# Editing a minibinder against a Vibrio mangrovi GIY-YIG protein

The target was a GIY-YIG domain-containing protein from Vibrio mangrovi.

Target sequence: MEMNKFDFMVNGAEISSPSPAIYCLVSMNPRCIYIGQTNSKLGVLGRFSQHLSETSSNTFKQRIRTLFNYDEYTYDSIHGTYFSLPNRECFTSSASDYREAIEGLVQSELISIAAQKKFIVVSRVSKNRLCEQSEIKTLSQAVVEKFGKFLRCF

Starting binder: SLSLLDKATELLLENISEIKKAEKEFVKANKKDKDIKVDLEGRRDKDGKVKLKIDFKSKKGVRTLNFSKN

Folding the sequences together gives this model.
Amino acid sequence: MEMNKFDFMVNGAEISSPSPAIYCLVSMNPRCIYIGQTNSKLGVLGRFSQHLSETSSNTFKQRIRTLFNYDEYTYDSIHGTYFSLPNRECFTSSASDYREAIEGLVQSELISIAAQKKFIVVSRVSKNRLCEQSEIKTLSQAVVEKFGKFLRCF
Amino acid sequence: SLSLLDKATELLLENISEIKKAEKEFVKANKKDKDIKVDLEGRRDKDGKVKLKIDFKSKKGVRTLNFSKN
């Protein structure tokens, strides 16, 4: 069945500005969340649009399709938020290892919070050694606080 | 044929410069409000035309952008 309407809401401002970020996408049907990272020049909005499309970059849809054995999946509604990382080379680098360290810690820490709201975290990255750095832990805790508050609204 | 989501994504990217400008202006006009939100709504009308509506919302008001394509 082809969708004739969608709603997509983002909590936050400056979503089109280029900056490194961690982001959270929420699907209500099924109840799933996707935690990701980006340094897109089109900002978080650019990455969100990729998730909405039918390109190979639509990783959230792919994870939902795989987890629930769907041939096709389209969102009923989707919500999003983000956390801007410091605009420094380690966070803006194409290598992405600093962003992925934060992404991985946030994914792990949000599992229990998401489960309280009956959400499944469908994104996971392998942890790397940068997860042990104090700045990475501090930033990850700030992200978890923001995304935890966001998830409690559902 | 392209889905609603694919066509809405094309509209968003084709108009990204106007969207960025509107967002910057809205944030500047509403910098005291910490709860700014952005709503995107896409729909296909009876003629198959895709419309994308973007609302920038604050406690003080709403700024709306509308785009469309066949």

All structures and outcomes here were computed rather than measured, and remain unverified predictions.

## Candidate 1

E23→R was paired with R43→K. The binder's helical E23 hydrogen-bonded to the backbone of target loop residues E14, I15 and S16, while R43 grazed target N4 and K5. Predicted affinity was compromised, and the starting design remained the parent sequence. No reliable pose emerged; arginine may have suited that loop poorly, but neither edit was isolated.

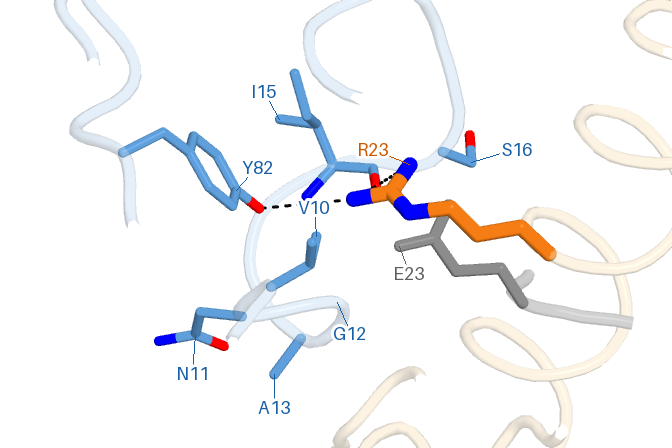
E23→R near target I15 and S16, with the old side chain gray, the new one orange and target residues blue. Each close-up shows one of several predicted models, with close polar atoms joined by dashes; the description keeps to bonds found in a majority of the models.

## Candidate 2

I36→V, V38→L, L40→F and R43→K covered the binder's first strand and preceding loop. The first three positions paired with the backbone of target G12, V10 and F8. So edited, the binder was expected to bind less strongly. Its placement was uncertain, leaving crowding by the larger side chains only a guess.

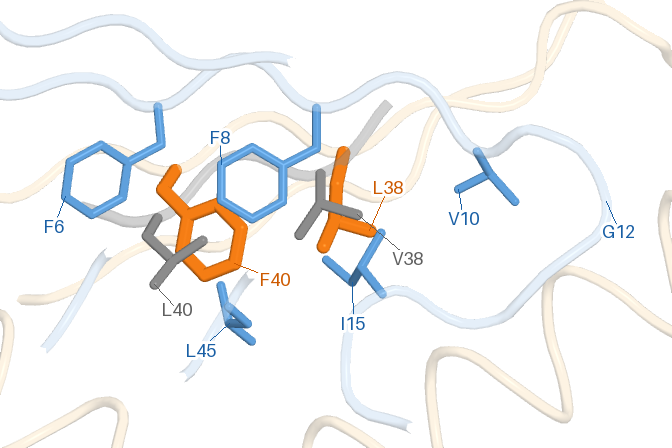
L40→F and V38→L near target F8, V10 and I15.

## Candidate 3

L2→K and L5→G removed two N-terminal leucines. L2 brushed target E2, and L5, in the helix, rested against target F6 and L52. The predicted effect on binding was strongly positive, and this became the parent sequence. K2 found no lasting partner and G5 hardly reached the target, though neighboring binder D6 gained packing against target S53. These modest changes did not explain so large a gain.

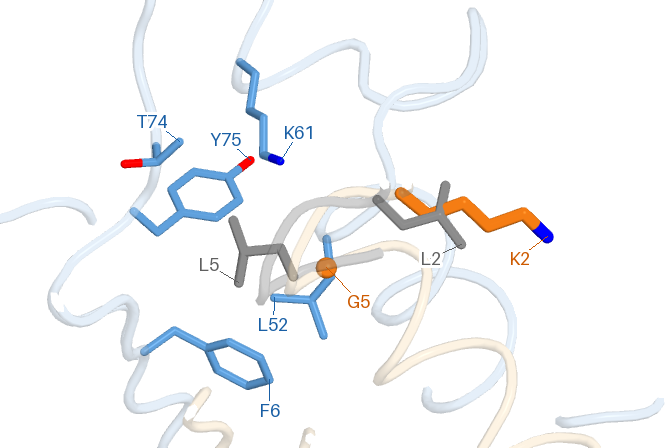
L5→G and L2→K, shown with target F6 and L52.

## Candidate 4

E23→Q and D39→L removed two charges, one bonded to the target's E14–S16 loop, the other beside target M9. Together they were predicted to be highly detrimental. Q23 still bonded to the loop and L39 still met M9, but binder K20 lost its hydrogen bond to target S16. A disturbed loop network may have contributed.

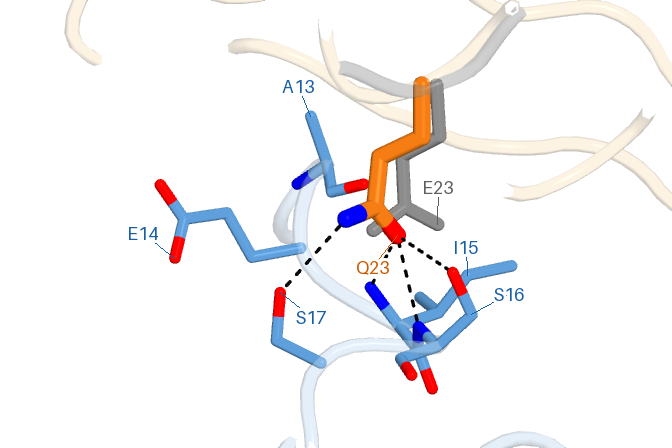
E23→Q beside target A13 through S17.

## Candidate 5

L40→I and R43→E altered the first strand, where L40 paired with target F8 and R43 leaned on target K5. Carrying both, the binder was expected to attach less firmly. I40 kept the backbone bond and added packing against F8, while E43 only skimmed K5. The opposite charges formed no salt bridge, so perhaps nothing repaid the lost packing.

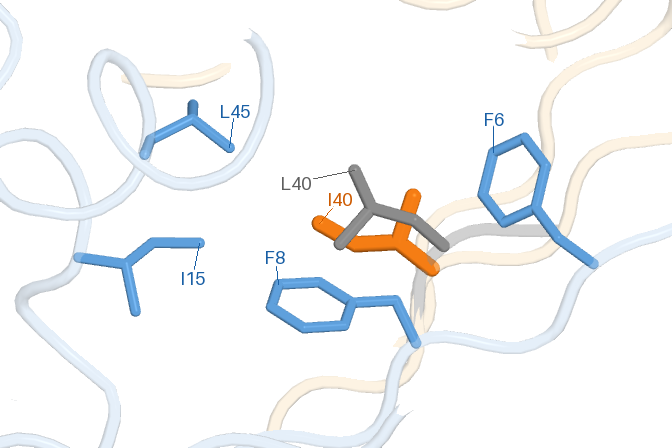
L40→I among target F6, F8, I15 and L45.

## Candidate 6

E23→Q was tested alone, putting an amide where a carboxylate had gripped the target's E14–S16 backbone. Predicted affinity fell sharply. Q23 still hydrogen-bonded extensively to that loop, although binder V27 lost contact with target E14. The contacts hardly explained the drop; in this background, a charged acceptor may have suited the loop's backbone NH groups better.

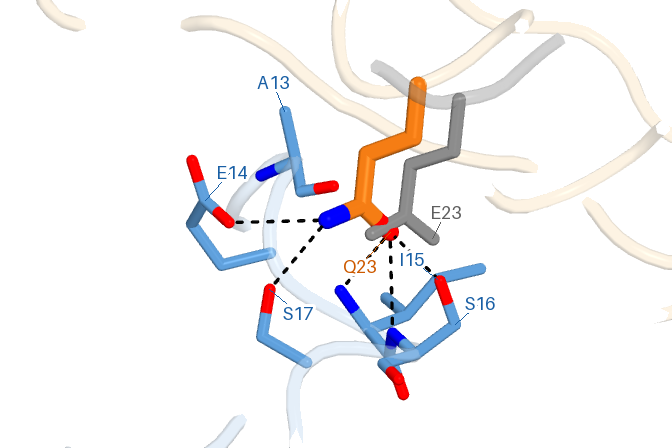
E23→Q with target E14, I15, S16 and S17.

## Candidate 7

D39→E and L40→F enlarged adjacent strand residues lying against target M9 and F8. With these edits, the binder was predicted to bind much less strongly. F40 reached target F8, I15 and L45, but E39 approached the like-charged target D7, and binder K20 lost its bond to target S16. Repulsion, or displacement by the ring, may have outweighed the added packing.

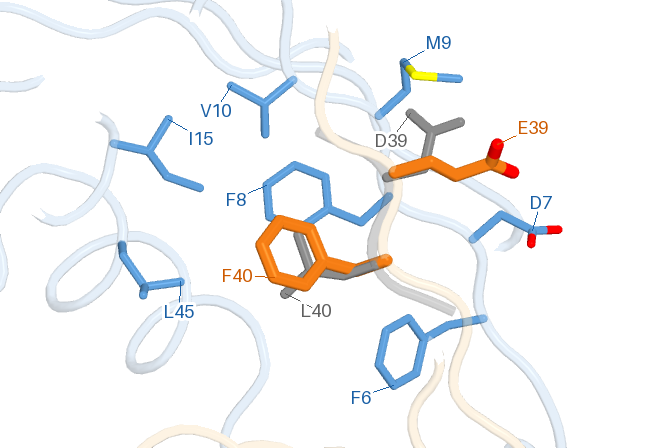
L40→F and D39→E near target D7, F8, M9 and L45.

## Candidate 8

I16→Y came with S68→T. I16, in the helix, touched target L42; S68, in the third strand, had no steady partner. The computed effect on binding was negative. T68 stayed uninvolved, while Y16 kept the L42 contact and bonded to the backbone of target S16. Binder K20 lost its own bond there, suggesting that tyrosine displaced an existing interaction.

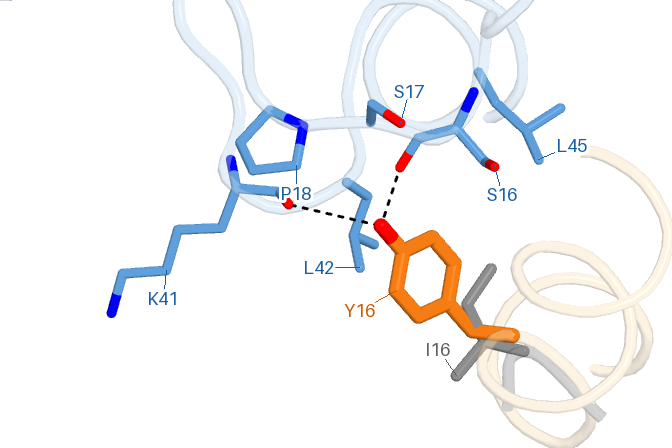
I16→Y near target S16 and L42.

## Candidate 9

I36→V shortened a binder loop residue that paired with target G12 and touched A13. It was predicted to be beneficial and entered the parent sequence. V36 kept those contacts and nestled against G12, while binder E23, F26 and V38 all gained packing against target A13. The smaller side chain probably let the binder settle closer around this loop.

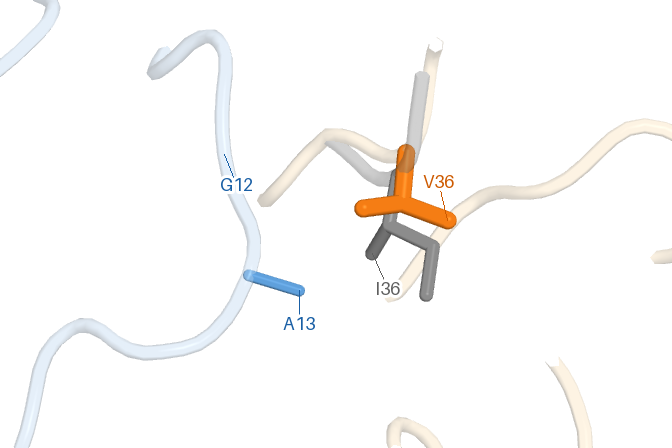
I36→V beside target G12 and A13.

## Candidate 10

L4→K, K20→R, E23→L and D39→Y came together. L4 lay across target M3 through F6, K20 and E23 bonded to target S16, and D39 touched target M9. The binder was expected to attach far less firmly. The pose shifted: R20 bonded to target S16 and K41 and Y39 met target D7, but K4 disengaged and L23 made no hydrogen bonds. Losing both a hydrophobic and a polar anchor was a plausible cause.

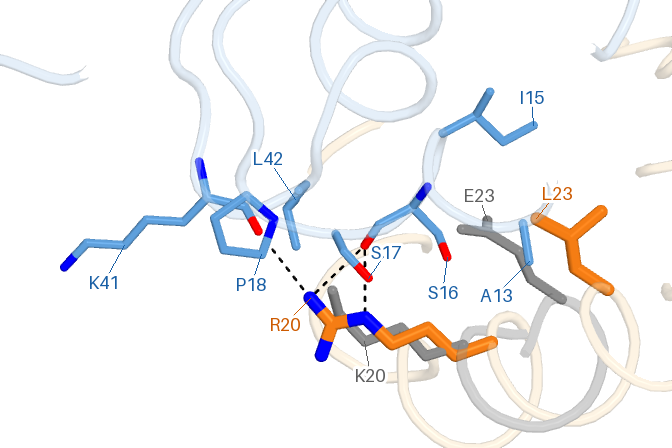
E23→L and K20→R near target I15, S16 and K41.

## Candidate 11

L4→I and V38→T changed the leucine covering target M3 through F6 and the valine touching target A13 and I15. Predicted affinity was essentially unaltered, and neither edit was kept. I4 retained K5 and F6, while T38 gave up A13 but added hydrogen bonds to target G12. These may have offset the reduced packing.

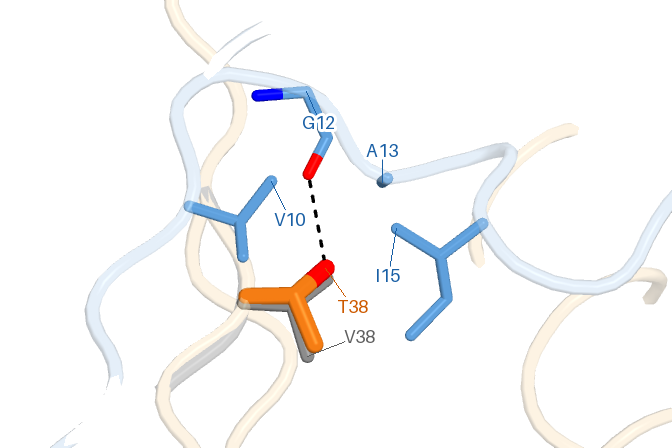
V38→T near target V10, G12, A13 and I15.

## Candidate 12

E23→Q, V36→P, D39→L and L40→I were combined. E23 held the target's A13–S16 loop, V36 paired with target G12, and D39 and L40 met target M9 and F8. So edited, the binder was predicted to bind more strongly, and it became the parent sequence. Q23 added a hydrogen bond to target S17, L39 stayed against M9, and P36 and I40 preserved the backbone pairing.

Three of these edits had appeared in losing candidates, and E23→Q had been very costly alone. Proline may have stiffened the binder's loop and changed how they fitted, but it was never isolated, and the contacts did not explain the reversal.

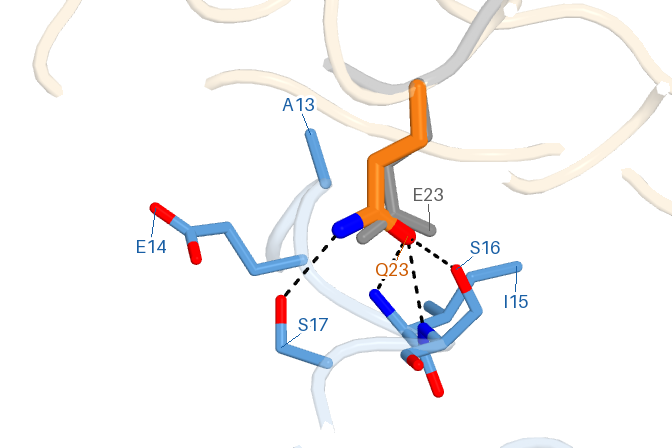
E23→Q alongside target A13, E14, S16 and S17.

## Candidate 13

D6→N and R43→E changed a helix residue bonded to the backbone of target E54 and a strand residue against target K5. The predicted effect was about neutral, so the parent sequence stood. Both replacements kept those contacts, suggesting that neither original charge was essential.

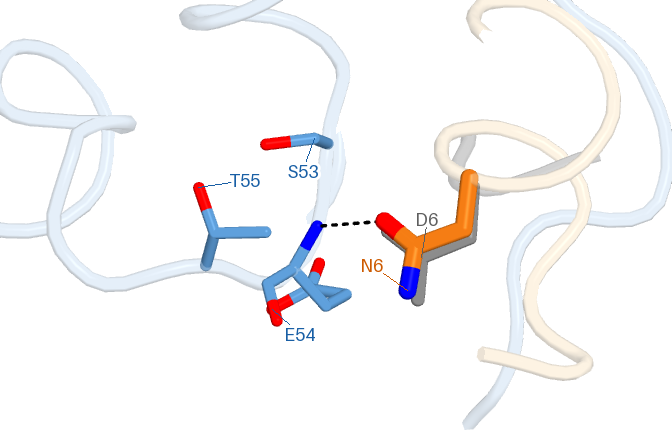
D6→N beside target S53, E54 and T55.

## Candidate 14

S3→W, T9→Y, K20→L and Q23→H replaced four polar residues. S3 grazed target E54, T9 bonded to target S49, and K20 and Q23 bonded to target S16. The set was predicted to be severely detrimental. No dependable complex was obtained, so excess bulk and lost hydrogen bonds remained only possible causes.

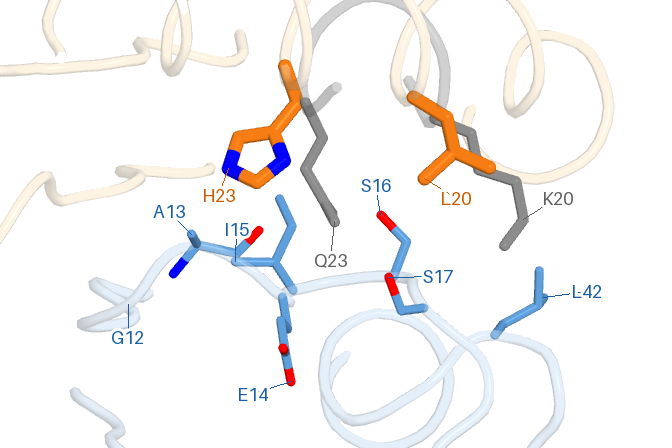
Q23→H and K20→L near target I15, S16 and S17.

## Candidate 15

T9→A and V27→R edited the helix, where T9 bonded to the backbone of target S49 and V27 touched target E14. The binder was expected to attach about as firmly, and neither edit was retained. A9 kept the packing without the bond, while R27 formed a salt bridge with E14. Either the changes cancelled or neither mattered much.

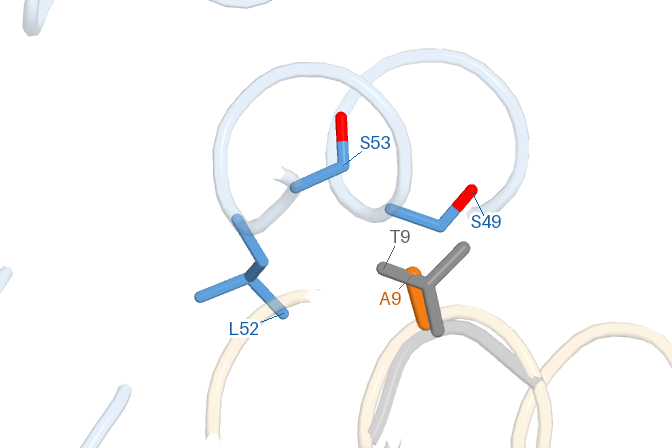
T9→A near target S49, L52 and S53.

## Candidate 16

T9→F and Q23→I replaced the helix residues bonded to target S49 and to target I15, S16 and S17. Predicted affinity was badly compromised. F9 lay against target S49 and Q50, I23 touched only I15, and binder K20 lost its bond to S16. Hydrophobic side chains probably left these polar groups poorly satisfied.

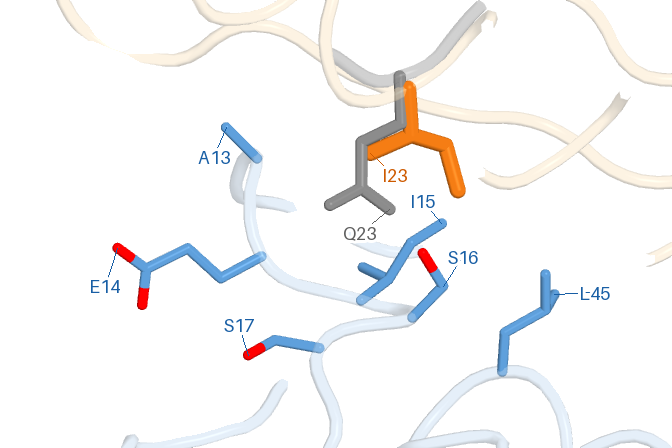
Q23→I near target I15, S16 and S17.

## Candidate 17

S3→Q, I19→S, V38→I and E41→D came together. S3 brushed target E54, I19 touched target L45, V38 met target A13 and I15, and E41 sat near target D7. With these edits, predicted binding was much weaker. The binder could not be placed reliably; losing hydrophobic contact with L45 was one possible reason.

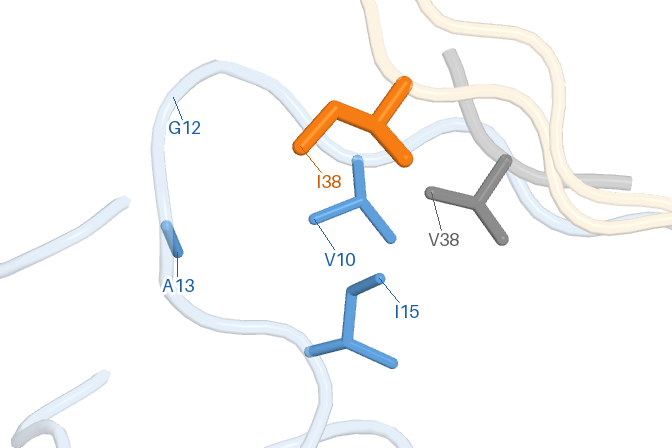
V38→I among target V10, G12, A13 and I15.

## What the predictions favored

Candidate 12 was the best design, with a confidently modelled interface and far better predicted binding than the start. Its net edits were L2→K, L5→G, E23→Q, I36→P, D39→L and L40→I.

Final binder: SKSLGDKATELLLENISEIKKAQKEFVKANKKDKDPKVLIEGRRDKDGKVKLKIDFKSKKGVRTLNFSKN

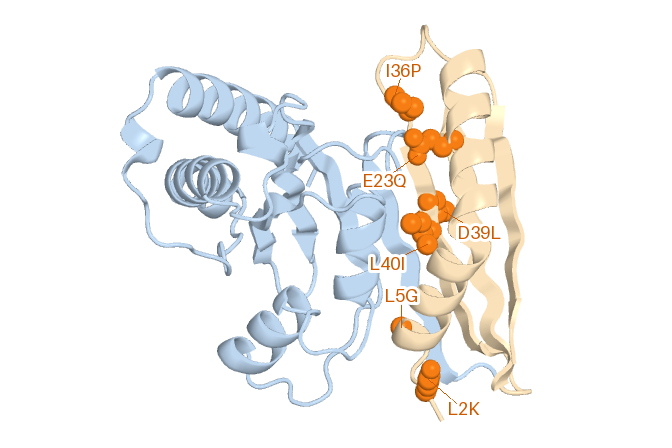
The final complex, with the target pale blue, the binder pale orange and side chains differing from the start as orange spheres.

The predictions favored a binder that paired with the target's N4–G12 backbone through positions 36, 38, 40, 42 and 44. Compact side chains suited this edge: valine or proline at 36, and valine or perhaps threonine at 38. Aliphatic residues served at 40, whereas both candidates with phenylalanine there lost.

Along the binder's helix, the favored designs kept aliphatic residues at 4 and 8 against target F6, and at 12, 16 and 19 against target L42 or L45. Position 23 appeared to need a hydrogen-bonding partner for the target's I15–S16 backbone, supported by binder K20: glutamate, or glutamine only alongside the other edits of candidate 12. Lysine at 2 and glycine at 5 were strongly favored as a pair, despite making little contact.

The predictions disfavored candidates with hydrophobic or basic residues at 23, aromatic rings at 9 or 16, polar replacements at 4 or 19, or glutamate at 39 near target D7, although each of these came with other edits.